# Side-chain swaps in an antibody Fv against a Wenzhouxiangella monooxygenase

The target is an antibiotic biosynthesis monooxygenase from Wenzhouxiangella sp. XN24.

Target sequence (residues carry no prefix): MFGLLGKIIALHGKREALARVLIDGVGGMPGCLSYIVAYDLQDEDALWVTEVWENKESHEASLSVPSVQDAISEGRSLIWTFGERFETTPVGGTVSARLRKAIRKDGPGETAVPMFTPR

Starting Fv (heavy chain H: and light chain L:, each numbered sequentially): VH: QVQLVESGPALVKPTQTLTLTCSFSGFSFSTSRVAVSWIRQPPGKALEWLALIEYDDSKLYSSSLKTRLTISKDTSKSQVVLTMTNMDPVDTATYYCARSRRRPGAPGPGLDLWGRGTLVTVSS VL: QPVLTQPPSASGTPGQRVTISCSGSSSKFLFAFISWYQQVPGTAPKLLIYGDSNRASGVPDRFSGSKSATSASLAISGLQSEDEADYYCAAQSSSSNDAWVFGGGTKLTVL

A model of the two together, with the target as the first chain:
Amino acid sequence: MFGLLGKIIALHGKREALARVLIDGVGGMPGCLSYIVAYDLQDEDALWVTEVWENKESHEASLSVPSVQDAISEGRSLIWTFGERFETTPVGGTVSARLRKAIRKDGPGETAVPMFTPR
Amino acid sequence: QVQLVESGPALVKPTQTLTLTCSFSGFSFSTSRVAVSWIRQPPGKALEWLALIEYDDSKLYSSSLKTRLTISKDTSKSQVVLTMTNMDPVDTATYYCARSRRRPGAPGPGLDLWGRGTLVTVSS
Amino acid sequence: QPVLTQPPSASGTPGQRVTISCSGSSSKFLFAFISWYQQVPGTAPKLLIYGDSNRASGVPDRFSGSKSATSASLAISGLQSEDEADYYCAAQSSSSNDAWVFGGGTKLTVL
């Protein structure tokens, strides 16, 4: 497994728009096991992206996917600069169904209850 | 007037530690979201970025040189300091400090203000 | 270290248009913000272009920048003798902790 932790600094007032572009455009790509965008608590313009991929090759391949390139091109107009970046080797972990529920938006005609949650 | 000025010039011996100070005026870390970088240029060669420090004290270092570099700032004196250990003749270069700024509505800000540079010579 | 490749030299005559290319060796070049610097020998670099295509304050509109997924270009139209200098591209990207990576530089000669 291949992990990334990166800081991105948005243009002032654009952090929320940038977060939406990243979440909607990159999360869920083949080989992406986790993609979490979080706000920095000290810098109101900064956010962090924590990524886990099956391998480095799947991460690199995702950068050539047209929908990812479109999302990155849109997101670039919202970015001031990049901060720190760390590559990691993830060794394990779990993602709670509560996190999936918090990320998922309600759609027309659907309930908020996840269909995938074990009972 | 908005400017940056590097200390020096300097003559150091191999293995010694270099300390460079960038003094700036006309802006501050407290009133501007700036980063100050150090860049060097060996005679007749390309520019090489070394390190930066941001207004919030976040620091980044060149991956090839990080074990030899320390960057710090003194906000009250409007100074940024670079320390580079174990100097070698290959480190002979002009050293520049330069600023980048966060600008509203302007992504990817270049290094918009440079000092005049200072020559650092490492001799045997 | 990521590498930005520039031609080592370029030339033109007064009034002509000259372009200088800058290409990255990484698929992550799309994420990079490209800036361009002019350096007259013996002086500090001066910012020309930032954010791929924005002119810095005081830079004539005959200087322009563009970027694709794999390369960037600096164009100088209406070439003048004072444009003779070294030109550097630089990338600001998240491909490593190297916040800035410079190209090798292009020596522009005005014939």
């Amino acid at each position: 497994m291949f992990g990334l932790l990166g800081k991105i600094i948005a243009l002032h007032g654009k952090r929320e728009a940038l977060a939406r572009v990243l979440i909607d455009g990159v999360g869920g790509m083949p080989g992406c096991l986790s993609y979490i965008v979080a706000y920095d608590l000290q810098d109101e313009d900064a956010l962090w992206v924590t990524e886990v991929w099956e391998n480095k090759e799947s991460h690199e391949a995702s950068l050539s996917v047209p929908s990812v390139q479109d999302a990155i091109s849109e997101g670039r107009s919202l970015i001031w600069t990049f901060g720190e970046r760390f590559e990691t080797t993830p060794v394990g972990g779990t993602v709670s169904a509560r996190l999936r529920k918090a990320i998922r938006k309600d759609g027309p005609g659907e309930t908020a209850v996840p269909m995938f949650t074990p009972r | 007037q908005v400017q940056l000025v590097e200390s020096g010039p300097a003559l150091v011996k191999p293995t010694q530690t270099l300390t460079l100070t960038c003094s700036f005026s006309g802006f501050s870390f407290s009133t501007s979201r700036v980063a100050v970088s150090w860049i060097r240029q060996p005679p007749g060669k390309a520019l090489e970025w070394l390190a930066l420090i941001e207004y919030d004290d976040s620091k980044l270092y060149s991956s090839s040189l990080k074990t030899r570099l320390t960057i710090s700032k003194d906000t009250s004196k409007s100074q940024v300091v670079l320390t580079m250990t174990n100097m070698d003749p290959v480190d002979t270069a002009t050293y520049y400090c330069a600023r980048s700024r966060r600008r509203p509505g302007a992504p990817g800000p270049g290094l918009d203000l440079w000092g005049r540079g200072t020559l650092v010579t490492v001799s045997s | 270290q990521p590498v930005l490749t520039q031609p080592p030299s370029a030339s033109g005559t007064p009034g002509q248009r000259v372009t200088i290319s800058c290409s990255g060796s990484s698929s992550k070049f799309l994420f990079a913000f490209i800036s361009w610097y002019q350096q007259v020998p013996g002086t500090a670099p001066k910012l020309l272009i930032y954010g791929d295509s924005n002119r810095a304050s005081g830079v004539p509109d005959r200087f322009s920048g563009s970027k694709s997924a794999t390369s960037a270009s600096l164009a100088i139209s209406g070439l003048q003798s004072e444009d003779e200098a070294d030109y550097y591209c630089a990338a600001q990207s998240s491909s490593s902790n190297d916040a800035w990576v410079f190209g090798g530089g292009t020596k522009l000669t005005v014939l």

All structures and outcomes here come from comparing computer predictions, and none is measured.

## Step 1: H:Arg33→Lys + L:Ser94→Pro

This pair ranks far higher than the starting design and becomes the parent. In CDR-H1, lysine keeps arginine's salt bridges to Asp43 and Asp45. In CDR-L3, proline, like serine, rests against Phe82 and hydrogen-bonds to Arg85 through its backbone. H:Pro107 gains contact with Leu11. Proline may stiffen its loop in a useful shape, but neither swap can be credited alone.

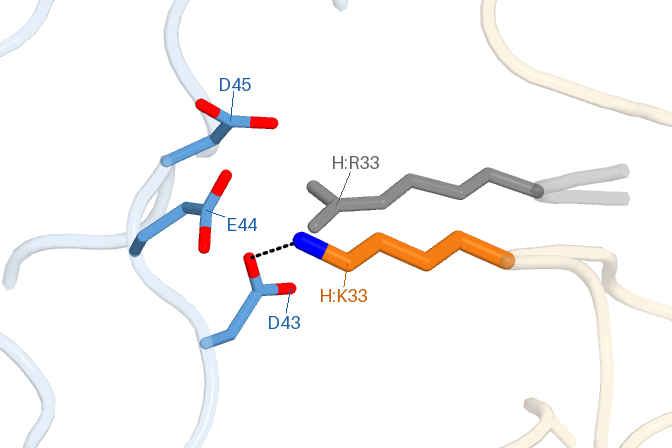
H:Arg33→Lys near Asp43, Glu44 and Asp45, with the old side chain gray, the new one orange and target residues blue. Dashes in these pictures mark polar contacts in a single prediction; the text goes by what most predictions agree on, which may be fewer bonds.

## Step 2: H:Gly108→Glu

Predicted affinity falls sharply. In the parent, this CDR-H3 glycine makes a backbone-to-backbone hydrogen bond with Trp80; with glutamate, the Fv cannot be placed reliably. Such a close approach probably leaves little room for a charged side chain, or needs a bend that glycine adopts most easily.

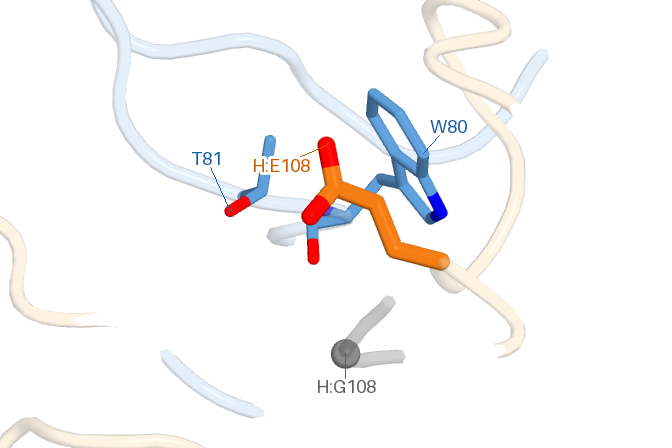
H:Gly108→Glu laid onto the parent's pose, beside Trp80 and Thr81.

## Step 3: H:Arg102→Trp + L:Phe33→Tyr

The double swap ranks far lower, and its binding geometry is uncertain. H:Arg102, in CDR-H3, lies against Ile9 and Trp80 and pairs with Asp43 and Asp45, charges that tryptophan cannot complement. L:Phe33, in CDR-L1, nestles among Arg76, Ile79 and Phe82. Either change could be responsible.

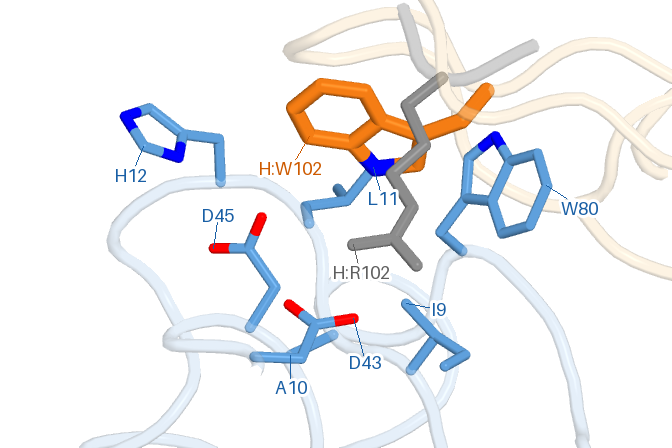
H:Arg102→Trp with Ile9, Ala10, Leu11, His12, Asp43, Asp45 and Trp80.

## Step 4: L:Asp52→Ser

Serine ranks lower than the parent. The CDR-L2 aspartate forms a salt bridge with Arg76, whereas the shorter, neutral serine makes no consistent contact. The lost charge pairing is the likely cost.

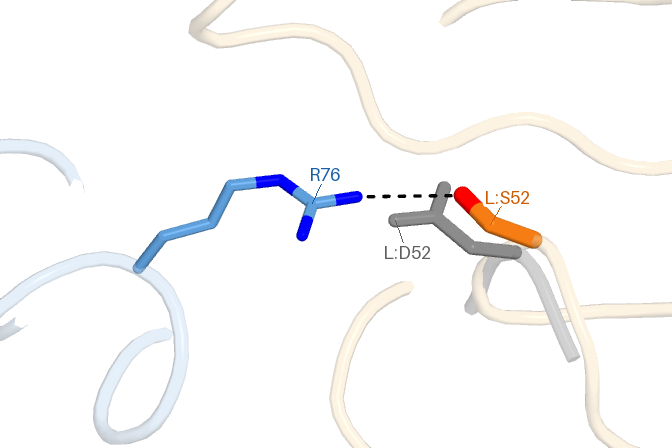
L:Asp52→Ser beside Arg76.

## Step 5: L:Phe33→Tyr

On its own, this swap gives much lower predicted affinity and no trustworthy pose. Tyrosine adds only a hydroxyl, which suggests that the space among Arg76, Ile79 and Phe82 is too snug or too nonpolar for it. This could suffice to explain step 3, leaving the effect of H:Arg102→Trp unknown.

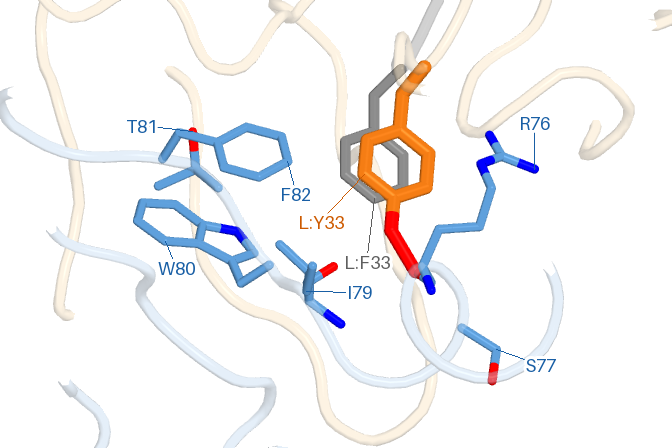
L:Phe33→Tyr with Arg76, Ser77, Ile79, Trp80, Thr81 and Phe82.

## Step 6: L:Leu30→Ile

The ranking is essentially unchanged, and the parent stays. Leucine in CDR-L1 leans on Gln69 and hydrogen-bonds to Arg76 through its backbone, while isoleucine only grazes both. These particular contacts seem to contribute little.

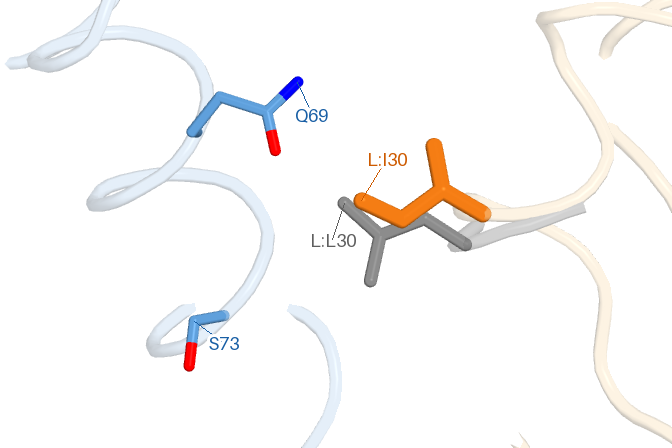
L:Leu30→Ile near Gln69 and Ser73.

## Step 7: L:Gln92→Asn

Predicted affinity is higher, so this variant becomes the parent. Both amides hydrogen-bond to Thr81 from CDR-L3, but with asparagine, H:Gly108 gains a backbone-to-backbone bond to Ile79. Being one methylene shorter, asparagine may let the neighboring CDR-H3 settle closer to the target.

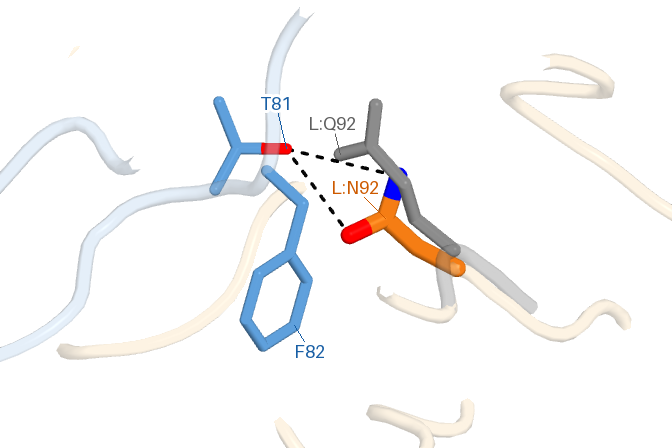
L:Gln92→Asn beside Thr81 and Phe82.

## Step 8: L:Ala32→Tyr + L:Pro94→Gly

Together these rank far below the parent. Tyrosine in CDR-L1 keeps alanine's backbone hydrogen bond to Arg76. Glycine, however, only brushes Phe82, Gly83 and Arg85, without proline's close fit and backbone bond, and L:Asn97 no longer rests on Arg85. A floppier CDR-L3 is a plausible cause, though tyrosine's bulk may also count.

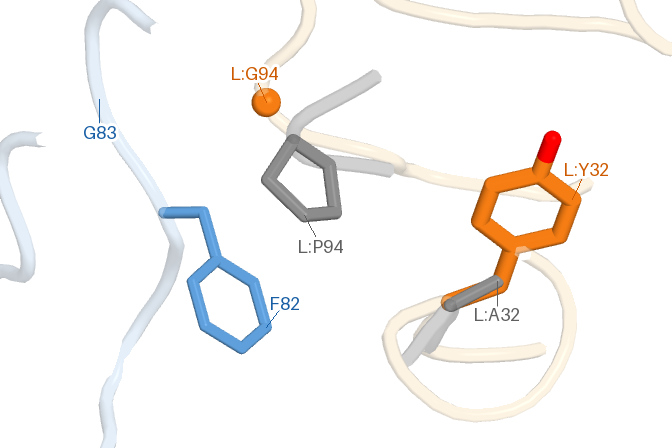
L:Pro94→Gly + L:Ala32→Tyr, with the parent laid onto the new pose and Phe82 and Gly83 drawn.

## Step 9: L:Ser93→Tyr

Tyrosine brings a large drop in predicted affinity. The CDR-L3 serine has only slight contact with Phe82, and the ring finds no lasting partner. The whole pose shifts, breaking H:Lys33's salt bridges to Asp43 and Glu44 and H:Tyr55's hydrogen bond to Asp43. A lightly engaged position can apparently still lack room for bulk.

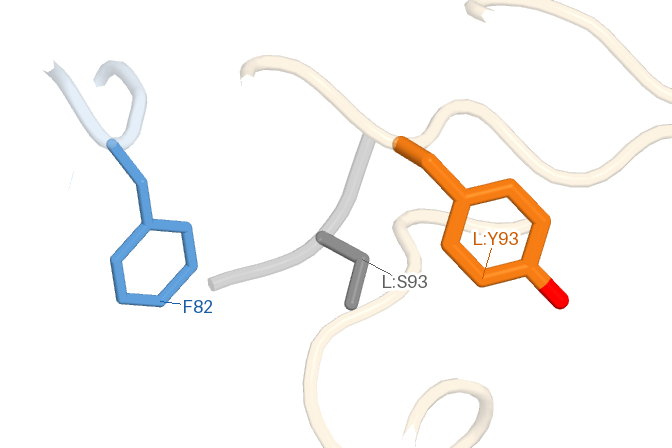
L:Ser93→Tyr near Phe82.

## Step 10: H:Gly105→Ser

This small addition ranks much lower. Glycine in CDR-H3 skims Leu11, and serine has no persistent contact. Over in the light chain, L:Asn97 loses its hydrogen bond and packing with Arg85. The local contacts do not explain so large an effect; the loop may need glycine's backbone freedom.

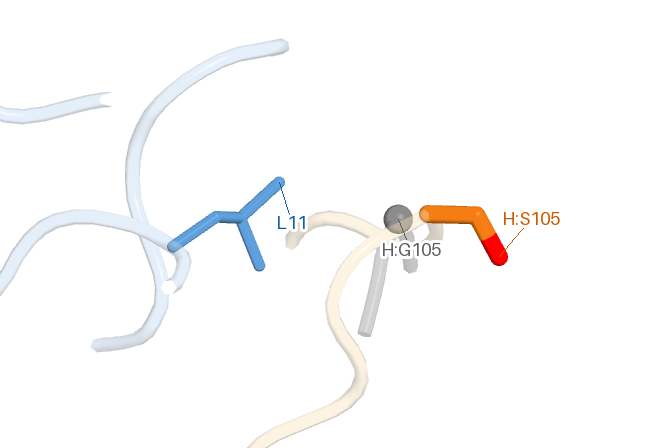
H:Gly105→Ser near Leu11.

## Step 11: L:Ser95→Ile

Predicted affinity is lower with isoleucine. Either residue sits at the fringe of Arg85, so the added hydrophobic bulk gains nothing. Meanwhile L:Asn97 loses its hold on Arg85, and H:Lys33 its bridge to Glu44. The branched side chain may distort CDR-L3.

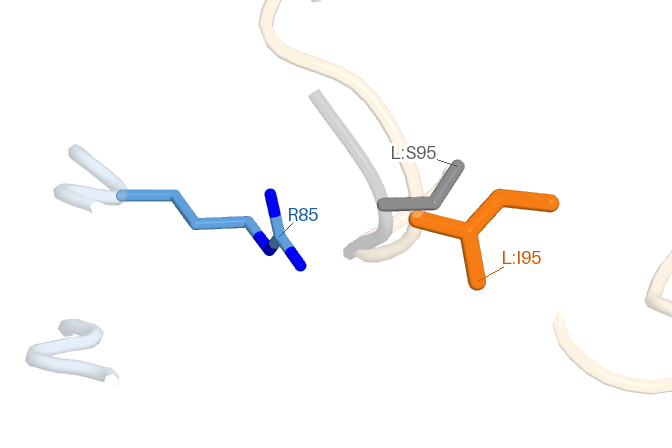
L:Ser95→Ile beside Arg85.

## Step 12: H:Tyr55→Ile

The variant ranks about level with the parent, which is retained. Tyrosine in CDR-H2 lies against Asp43 and hydrogen-bonds to it, while isoleucine makes no regular contact. A new hydrogen bond from H:Ser58 to Glu84 may compensate, or the tyrosine's contacts may simply matter little.

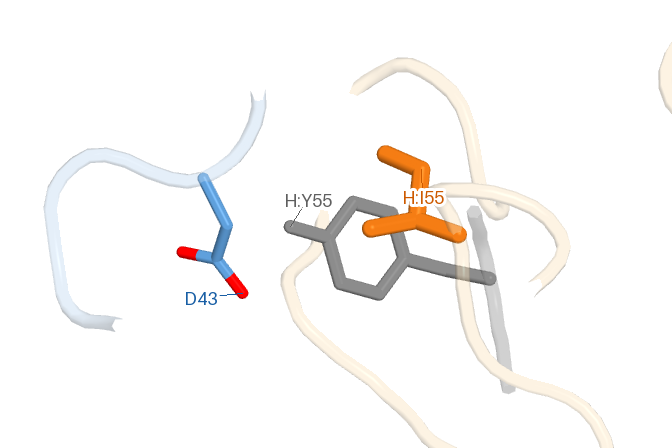
H:Tyr55→Ile beside Asp43.

## Step 13: L:Ala32→Trp

Tryptophan ranks lower. The backbone bond to Arg76 survives, as it does with tyrosine in step 8, but neither ring adds a contact, and here H:Pro107 loses touch with Leu11. This position seems to work through its backbone, with extra bulk perhaps nudging the fit elsewhere.

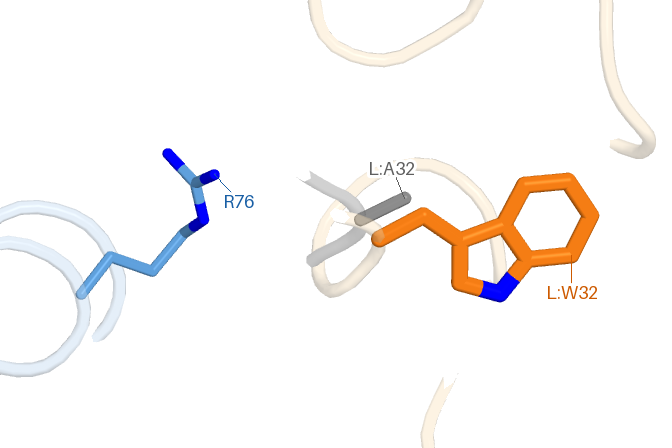
L:Ala32→Trp beside Arg76.

## Step 14: L:Ser96→Asp

The swap leaves predicted affinity far lower. An acid near Arg85 might seem attractive, but this CDR-L3 aspartate stays as marginal to it as serine and forms no salt bridge. L:Asn97's packing against Arg85 and H:Lys33's bridge to Glu44 both disappear. The unpaired charge may unsettle the loop.

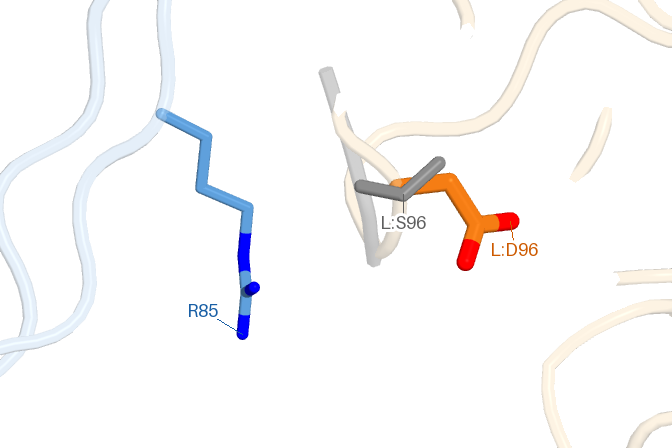
L:Ser96→Asp near Arg85.

## Step 15: L:Phe31→Tyr + L:Asn92→His

The combination ranks far lower. Phenylalanine in CDR-L1 lies against the helical residues Leu63 and Ile72 and bonds to Arg76 through its backbone. Tyrosine contacts Phe82 instead, and L:Leu30 takes up a backbone bond to Arg76. Histidine keeps the hydrogen bond to Thr81 and also presses against it. In the heavy chain, the H:Lys33–Glu44 and H:Asp56–Lys7 salt bridges vanish, as does a like-charge approach of H:Asp56 to Asp43. Leaving the hydrophobic patch is probably costly, but the swaps cannot be separated.

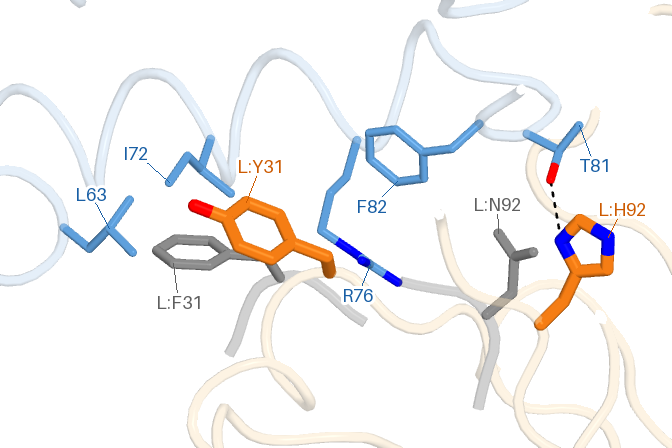
L:Phe31→Tyr + L:Asn92→His with Leu63, Ile72, Arg76, Thr81 and Phe82.

## Step 16: H:Glu54→Phe

Predicted affinity rises greatly, and the swap is carried forward. The CDR-H2 glutamate hardly reaches Ile9, whereas phenylalanine covers Ile9, Thr81 and Gly83 on the target's strands. H:Tyr55 now also meets Ile9, H:Ser58 meets Glu84, and H:Arg102 hydrogen-bonds to the Ala10 backbone. The gain comes despite H:Arg102 giving up Ile9 and Asp43, and H:Lys33 giving up Glu44. Replacing an unpaired charge with a ring that suits this largely nonpolar surface probably outweighs those losses.

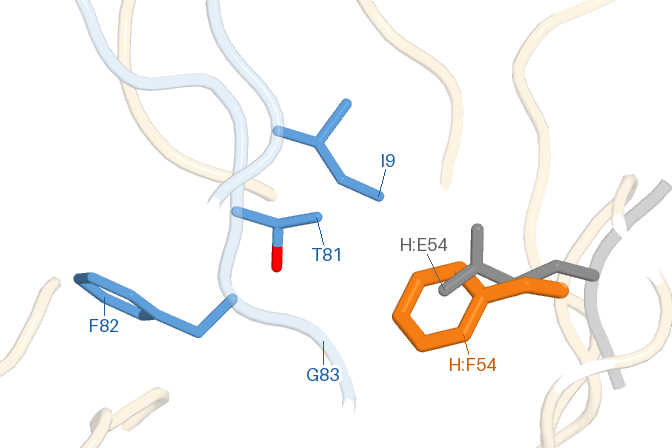
H:Glu54→Phe with Ile9, Thr81, Phe82 and Gly83.

## The resulting design

The best design overall carries H:Arg33→Lys + H:Glu54→Phe + L:Gln92→Asn + L:Ser94→Pro. It ranks far above the start, and its interface is predicted with confidence.

Final sequences: VH: QVQLVESGPALVKPTQTLTLTCSFSGFSFSTSKVAVSWIRQPPGKALEWLALIFYDDSKLYSSSLKTRLTISKDTSKSQVVLTMTNMDPVDTATYYCARSRRRPGAPGPGLDLWGRGTLVTVSS VL: QPVLTQPPSASGTPGQRVTISCSGSSSKFLFAFISWYQQVPGTAPKLLIYGDSNRASGVPDRFSGSKSATSASLAISGLQSEDEADYYCAANSPSSNDAWVFGGGTKLTVL

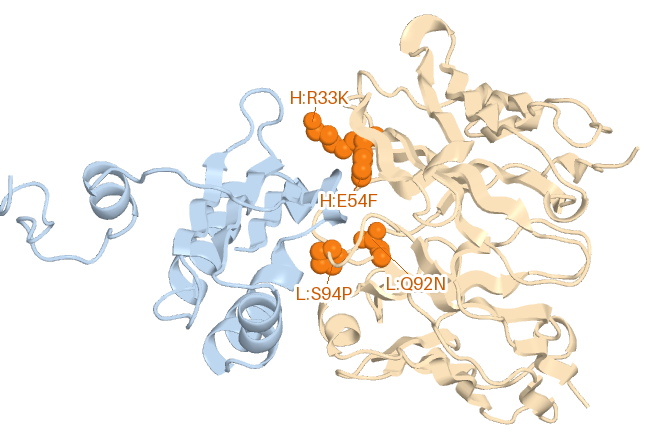
The final complex, with the target pale blue, the Fv pale orange and side chains that differ from the start as orange spheres.

## What this target wants from a binder

The predictions favor nonpolar rings on the target's hydrophobic patches: H:Phe54 over Ile9, Thr81 and Gly83, and L:Phe33 among Arg76, Ile79 and Phe82. L:Phe31 against Leu63 and Ile72 probably belongs with them, though it is only changed in combination.

Charges are favored where they have partners, most clearly L:Asp52 with Arg76. The final model also pairs H:Lys33 with Asp43, H:Arg102 with Asp45 and H:Asp56 with Lys7, although their separate contributions are untested.

Along Ile79 to Arg85, the predictions favor compact residues that allow a close approach: H:Gly108 for backbone bonding, a short amide at L:Asn92 for Thr81, and L:Pro94, adopted as part of a pair, against Phe82. H:Gly105 is best left as glycine, while L:Leu30 and H:Tyr55 each tolerate isoleucine.

They disfavor a hydroxyl on L:Phe33, large rings at L:Ala32 or L:Ser93, branched bulk at L:Ser95 and an acid at L:Ser96. Even residues with little direct contact can weaken predicted binding when changed, apparently by disturbing the loops around them.